Designing a minibinder against a Burkholderiales PIN domain protein

The surface that the binder covers is made of short helical stretches and nearby loops on a PIN domain-containing protein from Burkholderiales. It mixes acidic and basic side chains with aromatic and aliphatic ones. The starting binder is an 80-residue miniprotein that meets it with helices 1 and 2. All structures and binding outcomes here are a model's predictions, with no experimental measurement behind them.

Target sequence: MAASTPPAALPSFPSSAADKPAIVIDTQVVMDWLVFRDSRIQALITAVTSGTLRWLVAPPMRDEIRHVLGRGVAASYAPDLVFIEAQFDAHAQPVETIEPQPLASRLVCRDPDDQKFIDLALSSRARWLISRDKAVLALAKRARPRGLLIVTPERWSLE

Starting binder: QLKEKFADLKRLFAEIKAMAGKDPRESIKEVKFLRYALKYFAREVKEENGSEDSEKLIEKIKELREEAKALKEKLKEERQ

Structure prediction before any mutation:
């Protein structure tokens, strides 16, 4: 059957990995997925693991979750470090460095430990930054004109 | 078993607090994630059992989360 749908009203998905929309996910939400196994964010998890999105991860983000878990913060959940590393290896797109944003256009997070997520999302022109952190979510209005949607995992949708 | 998990989290907070003078930036980060884990633990306690014992444990979890928040705020002020 020929595709005769209205073409201008429906955005199409990218046809290559470089065209897929990119997403940055803060460490707390990664813990929701890989440590707490929170079923309430399954739509996001499915999108990341199916290859629908480019899940961008730079070394400071990967170091942060290793450090937090190594410290024993979530030890009572018995995090499976081999499984967690395998999920990063299988599904993350590594970004070697986070390019600094020009001072005039930088969105500054009041929690400096979260600044790396903001900077990565902006420098990589990610479509989404997923967070539950109030300090990160406070930037959502200012991020929209930059093409960045800052949302909670429950409110994330592909559209 | 839930009480043992809580005791472990209390012990970890005590360790973080004891090290705060050596590396306040690191302690701020660790408190942030400890508070997040305590939030999930409180939800787990509530969903597993709605008894009076569960309510008492939830209150203790909330108290620890507030102590951790106070430490984080204190360290942020000293970092200024």
């Amino acid at each position: 059957m020929a595709a005769s749908t209205p073409p201008a009203a429906l955005p199409s998905f990218p046809s290559s990995a470089a065209d897929k929309p990119a997403i940055v996910i803060d460490t707390q939400v990664v813990m929701d997925w890989l440590v707490f196994r929170d079923s309430r964010i399954q739509a996001l998890i499915t999108a990341v693991t199916s290859g629908t999105l480019r899940w961008l991860v730079a070394p400071p983000m990967r170091d942060e979750i290793r450090h937090v878990l190594g410290r024993g913060v979530a030890a009572s959940y018995a995090p499976d470090l081999v499984f967690i590393e395998a999920q990063f290896d299988a599904h993350a797109q590594p970004v070697e460095t986070i390019e600094p944003q020009p001072l005039a256009s930088r969105l500054v997070c009041r929690d400096p430990d979260d600044q790396k997520f903001i900077d990565l999302a902006l420098s990589s022109r990610a479509r989404w930054l997923i967070s539950r952190d109030k300090a990160v979510l406070a930037l959502a209005k200012r991020a929209r004109p930059r093409g960045l949607l800052i949302v909670t995992p429950e409110r994330w949708s592909l559209e | 078993q839930l009480k043992e998990k809580f005791a472990d989290l209390k012990r970890l907070f005590a360790e973080i607090k004891a090290m705060a003078g050596k590396d306040p930036r690191e302690s701020i980060k660790e408190v942030k994630f400890l508070r997040y884990a305590l939030k999930y633990f409180a939800r787990e306690v509530k969903e597993e059992n709605g008894s009076e014992d569960s309510e008492k444990l939830i209150e203790k979890i909330k108290e620890l989360r507030e102590e951790a928040k106070a430490l984080k705020e204190k360290l942020k002020e000293e970092r200024q």

Each trial makes substitutions in the incumbent, the best binder so far, and is compared with it.

Q: What does E15K+E30P+E44A do to the starting design?

A: Predicted binding is much weaker. Binder Glu15 and Glu30 each formed a salt bridge with target Arg71, and binder Glu44 hydrogen-bonded to target Tyr77. Lys15 and Ala44 find no steady partner, while Pro30 rests against the target's Arg71 and Val73. The lost polar contacts may matter, as may placing a proline, which lacks a backbone NH, inside helix 2.

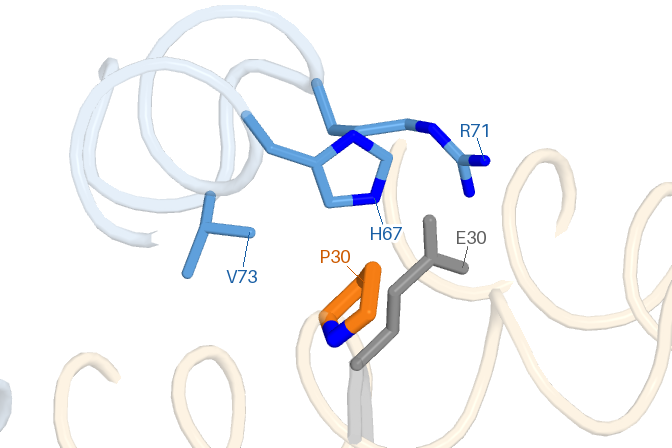
E30P near target His67, Arg71 and Val73, with the old side chain gray, the new one orange and target residues blue. These views use one predicted model apiece and draw its polar contacts as dashes; a bond that most other predictions lack is treated as absent in the text.

Q: How does I28L+K32R, in helix 2, fare?

A: It underperforms badly in silico, and the model cannot place the binder with confidence. Binder Ile28 only grazed target Asp113, but Lys32 formed salt bridges with the target's Asp111, Asp114 and Asp133. Arginine keeps the charge, so its broader tip may fit that cluster poorly, though Leu28 could also be responsible.

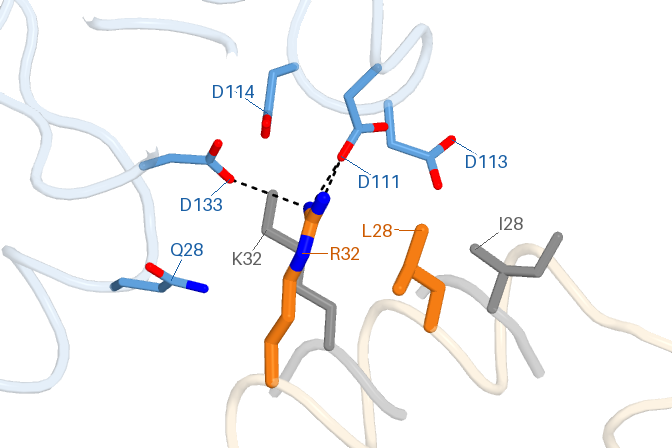
K32R and I28L with target Asp111, Asp113, Asp114 and Asp133.

Q: What follows from K32T+R43Y?

A: The variant comes out behind in the prediction and docks differently. Short, neutral Thr32 has no steady contact in place of the lysine's salt bridges. Binder Arg43 sat beside the like-charged target Arg40, whereas Tyr43 touches target Gln28 and hydrogen-bonds to target Asp133. Losing the lysine plausibly frees the helix to move.

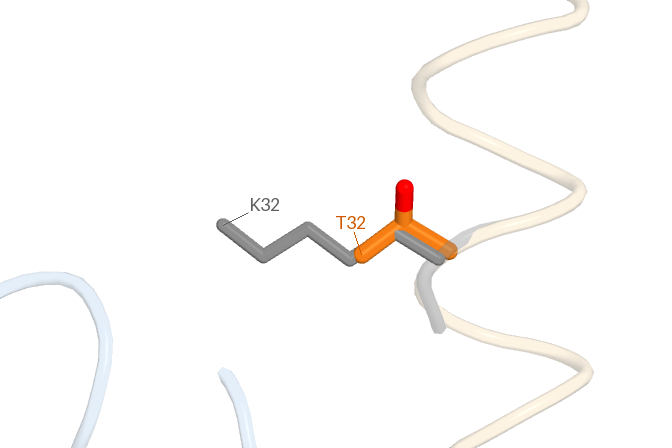
K32T, with the old binder laid onto the new pose and no target residue close enough to draw.

Q: What is the effect of K32P+Y36I?

A: By the model, it is far less likely to bind. Binder Tyr36 lay against the target's Gln28 and Phe36 and hydrogen-bonded to its Asp32 and Arg132. In a different pose, Ile36 meets target Glu64, Val68 and Asp113, and Pro32 merely brushes Asp113. Neither new side chain can supply the old polar interactions, and proline may distort the helix.

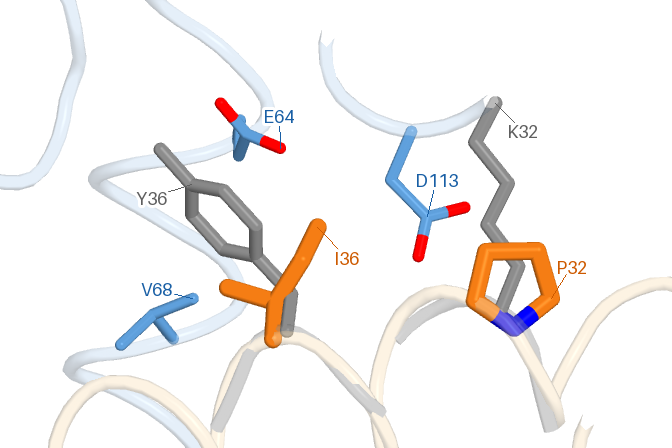
Y36I and K32P with target Glu64, Val68 and Asp113, the old binder laid onto the new pose.

Q: How does E30F+F33N compare?

A: It is far inferior by the score, with no reliable pose. Binder Phe33 nestled among the target's Thr27, Gln28, Met31, Glu64, Val68 and Val73, a partly hydrophobic pocket that small, polar asparagine would probably fill poorly. Phe30 also cannot repeat the glutamate's bonds to target His67 and Arg71, so the cause is uncertain.

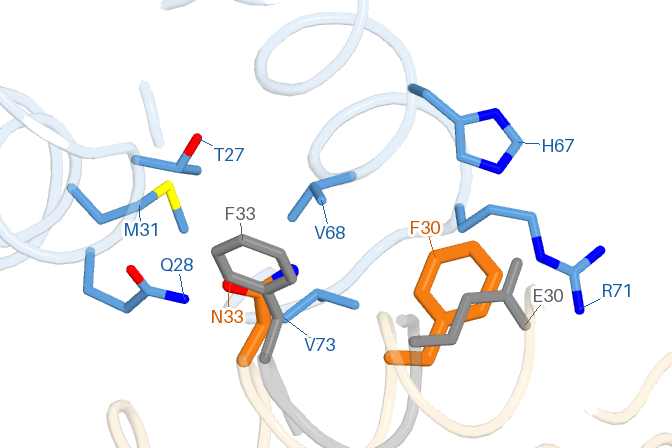
F33N and E30F with target Met31, His67, Val68, Arg71 and Val73.

Q: Where does R25S+L34Y land?

A: It falls far behind in the prediction. Before and after, binder position 25 only skims target Asp113, and position 34 only skims target Val73. Elsewhere, binder Phe33 loses touch with Val73 and binder Ala37 meets target Phe36. These small changes do not explain so large a drop.

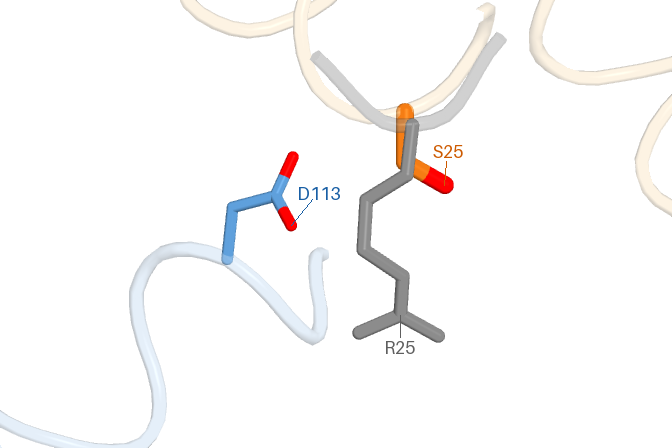
R25S beside target Asp113.

Q: What happens with F33K+F41V+R43L?

A: Predicted binding weakens sharply, and no trustworthy pose emerges. Binder Phe41 had only slight contact with target Tyr77, and Arg43 lay against target Arg40. Replacing the well-surrounded Phe33 is the likeliest problem, since lysine would bring a charge near the target's Met31 and Val68, but it is not tested alone.

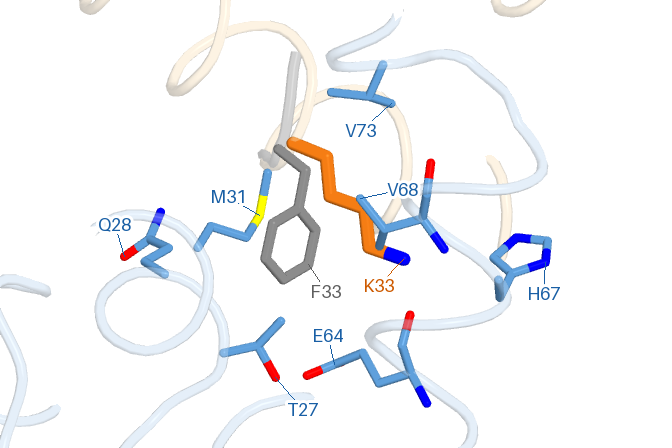
F33K with target Met31, Glu64, Val68 and Val73, the variant laid onto the earlier design's pose.

Q: What does the model make of F33W+L34Y?

A: The variant underperforms by a wide margin. Trp33 keeps most of the phenylalanine's neighbours except target Glu64, and binder Lys32 loses its salt bridge to target Asp114. The larger ring may nudge the helix. However, Tyr34, still only grazing target Val73, was also part of an earlier large drop.

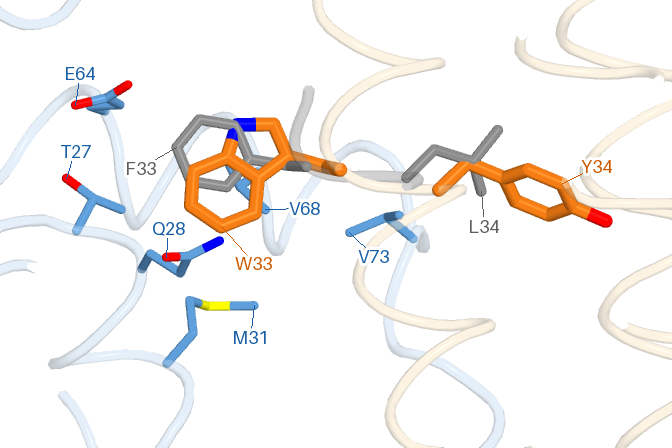
F33W and L34Y with target Met31, Glu64, Val68 and Val73.

Q: How does R25A+F33Y+A37G turn out?

A: It is much less likely to bind, by the model. Tyr33 hydrogen-bonds to target Glu64 but leaves the target's Gln28, Met31 and Val73, and binder Tyr36 loses its bond to target Arg132. The new hydroxyl may draw the ring out of position. Ala25 and Gly37 give up only faint contacts, though glycine can loosen a helix.

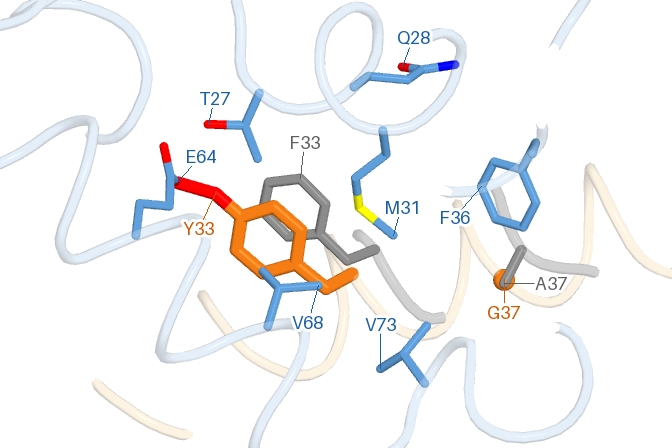
F33Y and A37G with target Met31, Phe36, Glu64 and Val73.

Q: What comes of D8I+E30L?

A: Predicted binding is stronger, and this becomes the incumbent. In helix 1, Asp8 had no steady partner, whereas Ile8 rests on target Ser76. Leu30 gives up the glutamate's bonds to target His67 and Arg71 but still lies along Arg71, which gains a salt bridge from binder Glu26. Nonpolar contact may therefore suffice at position 30, though either substitution could supply the gain.

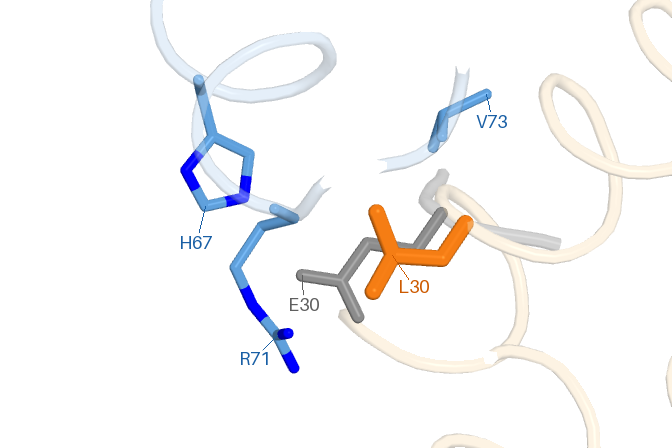
E30L with target His67, Arg71 and Val73.

Q: How does L9I+Y36K perform?

A: It is inferior by the score, and the pose changes. Lys36 abandons the tyrosine's site to pair with target Asp111, Asp114 and Asp133, the cluster that binder Lys32 holds in the incumbent. Position 9 moves from the fringe of target Val73 and Ser76 onto target Phe36. A competing lysine may pull the helix out of register.

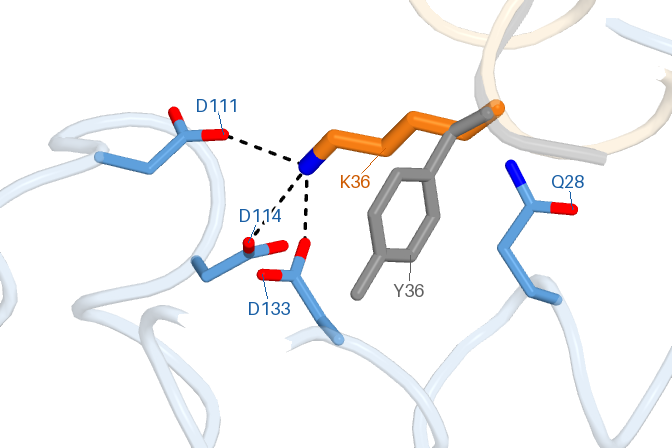
Y36K with target Gln28, Asp111, Asp114 and Asp133, the old binder laid onto the new pose.

Q: What is the result of K32N+Y36T+Y40I?

A: Predicted binding is far weaker, and the binder's placement is uncertain. Binder Tyr40 hydrogen-bonded to the target's Asp32 and Asp38, which isoleucine's side chain cannot do. Asn32 lacks the lysine's charge and Thr36 the tyrosine's reach. Removing these polar anchors together probably leaves little to orient helix 2.

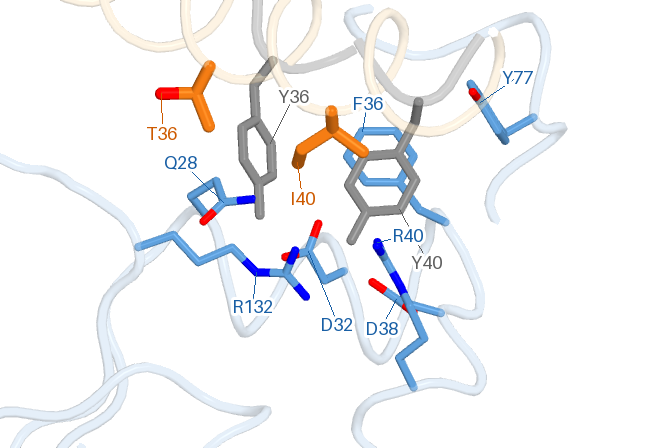
Y40I and Y36T with target Asp32, Phe36, Asp38 and Arg132.

Q: What does Y40Q+E44H bring?

A: It outperforms the incumbent in silico and replaces it. Gln40 preserves the hydrogen bonds to target Asp32 and Asp38 and the contact with target Phe36, so a ring seems unnecessary here. His44 keeps the glutamate's bond to target Tyr77, adds one to the backbone of target Phe36, and leans on both aromatic residues. That fuller fit may explain the gain, though the substitutions are not separated.

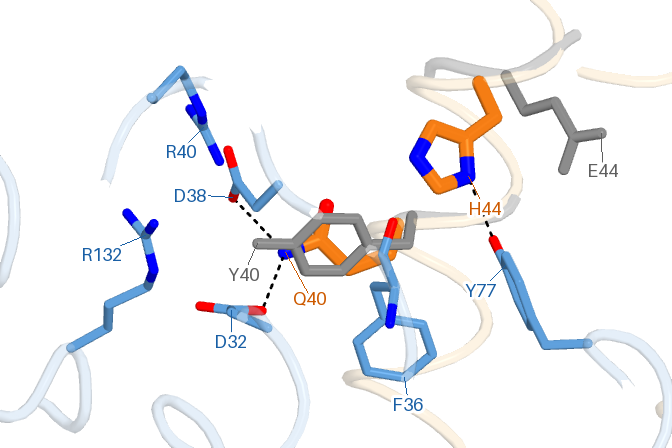
Y40Q and E44H with target Asp32, Phe36, Asp38 and Tyr77.

Q: How does F41M+R43K measure up?

A: It comes out behind in the prediction. Met41 retains a backbone hydrogen bond with target Tyr77. In this incumbent, binder Arg43 forms a salt bridge with target Asp38, which Lys43 loses while staying near the positive target Arg40. Binder Gln40 also loses its bond to target Asp32. The thinner polar network may contribute.

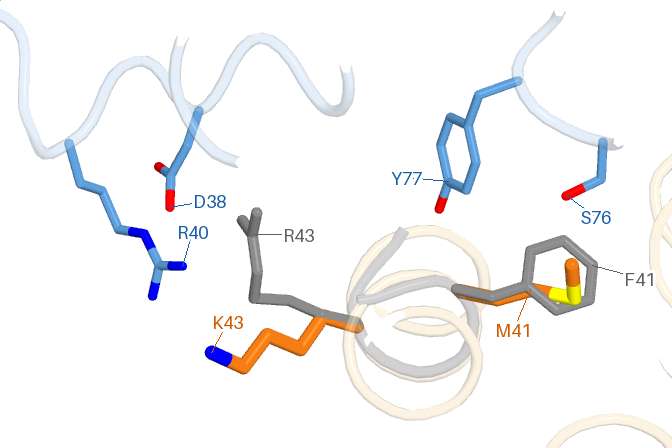
R43K and F41M with target Asp38, Arg40, Ser76 and Tyr77.

Q: What happens with L9F+K29F+Y36H?

A: The variant is superior by the score and becomes the incumbent. Phe9 settles against target Ser76, which gains a backbone hydrogen bond with binder Lys5. Binder Lys29 paired with target Glu64 but sat near the like-charged target Lys116; Phe29 instead spreads across the target's Glu64, His67, Val68 and Asp113. His36 keeps the contact with target Gln28 and the bond to target Asp32, while releasing the target's Phe36 and Arg132. The added aromatic packing plausibly outweighs these losses.

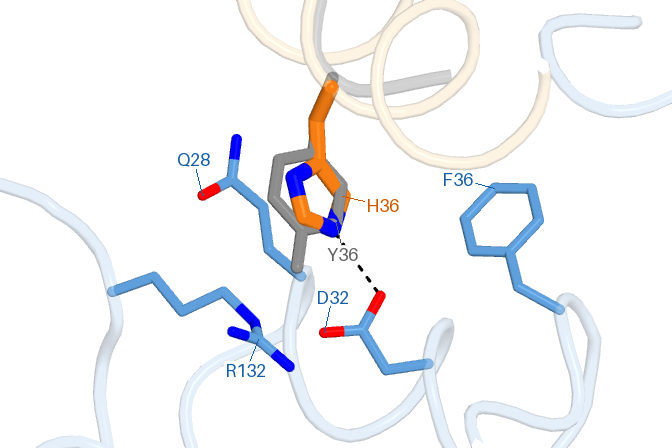
Y36H with target Gln28, Asp32, Phe36 and Arg132.

Q: What is the effect of K5S+R43L?

A: Predicted binding is about the same, so the incumbent stays. Ser5 loses the backbone bond with target Ser76. Leu43 gives up the salt bridge to target Asp38 but also removes a positive charge beside target Arg40, and binder His36 gains a bond to the backbone of target Gln28. These effects may cancel, suggesting that the bridge at position 43 is dispensable.

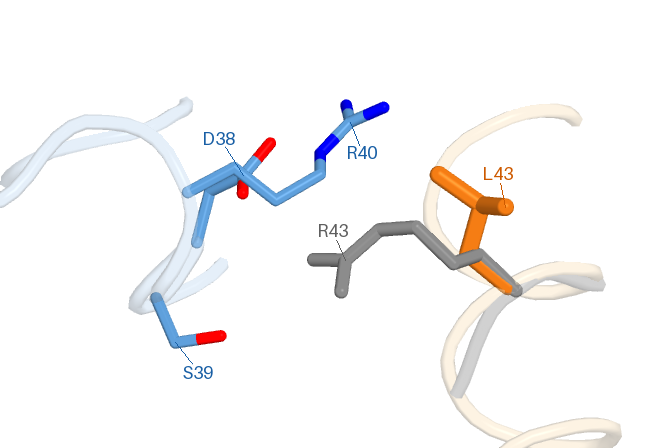
R43L with target Asp38, Ser39 and Arg40.

Q: How does L30D+K32D+H36F fare?

A: It is far less likely to bind, by the model, and the pose shifts. Binder Asp30 forms a salt bridge with target Arg71, and binder Phe36 trades the bond to target Asp32 for packing around target Met31 and Val68. Binder Asp32 loses the aspartate cluster and ends up near the like-charged target Glu64, while the binder's Lys5 and Phe9 leave target Ser76. The charge reversal is the most plausible cause.

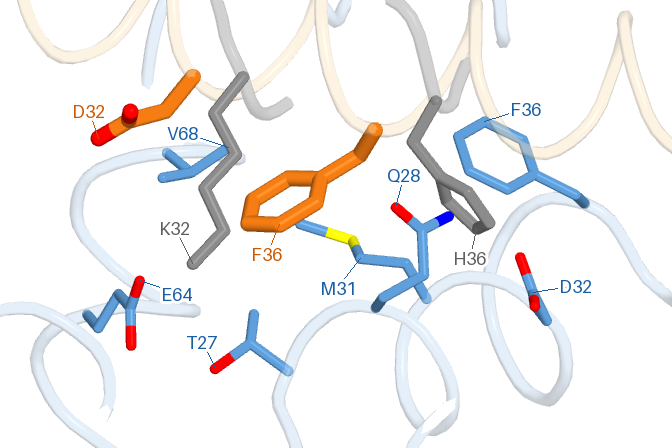
H36F and K32D with target Gln28, Met31, Asp32, Glu64 and Val68.

Q: What does L12F+F33Q do?

A: It draws roughly level in silico, and the incumbent remains. In helix 1, Phe12 extends the leucine's contact with target Val73 to target Gly72. Gln33 retains only target Val68 and Val73 from the phenylalanine's pocket. Binder Phe12 and Phe29 may compensate, so Phe33 appears replaceable in this setting.

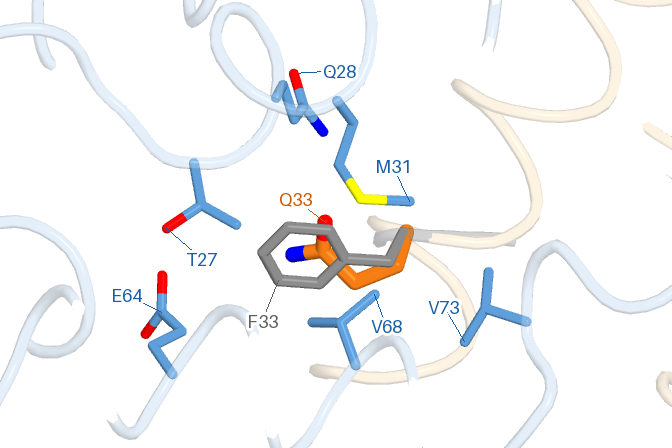
F33Q with target Thr27, Gln28, Met31, Glu64, Val68 and Val73.

The best design overall carries D8I+L9F+K29F+E30L+Y36H+Y40Q+E44H. Its predicted binding is far stronger than that of the start, and its interface is modelled with confidence, although Ile8 and His44 are no longer among its clear contacts.

Final binder: QLKEKFAIFKRLFAEIKAMAGKDPRESIFLVKFLRHALKQFARHVKEENGSEDSEKLIEKIKELREEAKALKEKLKEERQ

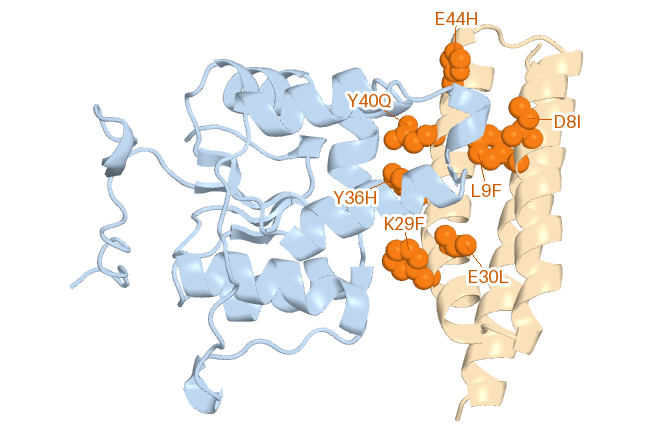
The whole final complex, with the target pale blue, the binder pale orange and side chains that differ from the start as orange spheres.

The predictions favor a binder whose helix 2 carries most of the interface, with lysine at position 32 facing the target's Asp111, Asp114 and Asp133. Every variant that replaces this lysine falls behind, though always alongside other substitutions. Binder positions 36 and 40 suit hydrogen-bonding side chains, here histidine and glutamine, that reach target Asp32 and, from position 40, Asp38. Phenylalanines at binder positions 29 and 33 cover the area around target Val68, although Gln33 is tolerated together with Phe12. Leu30 and Glu26 give target Arg71 a nonpolar neighbour and an acidic partner. On helix 1, hydrophobic side chains at positions 9 and 12 suit target Ser76 and Val73, while positions 5 and 43 look more forgiving.

With the caution that no substitution is tested alone, the predictions argue against proline in helix 2, a competing lysine at binder position 36, tyrosine at 34, and lysine, asparagine, tyrosine or tryptophan at 33.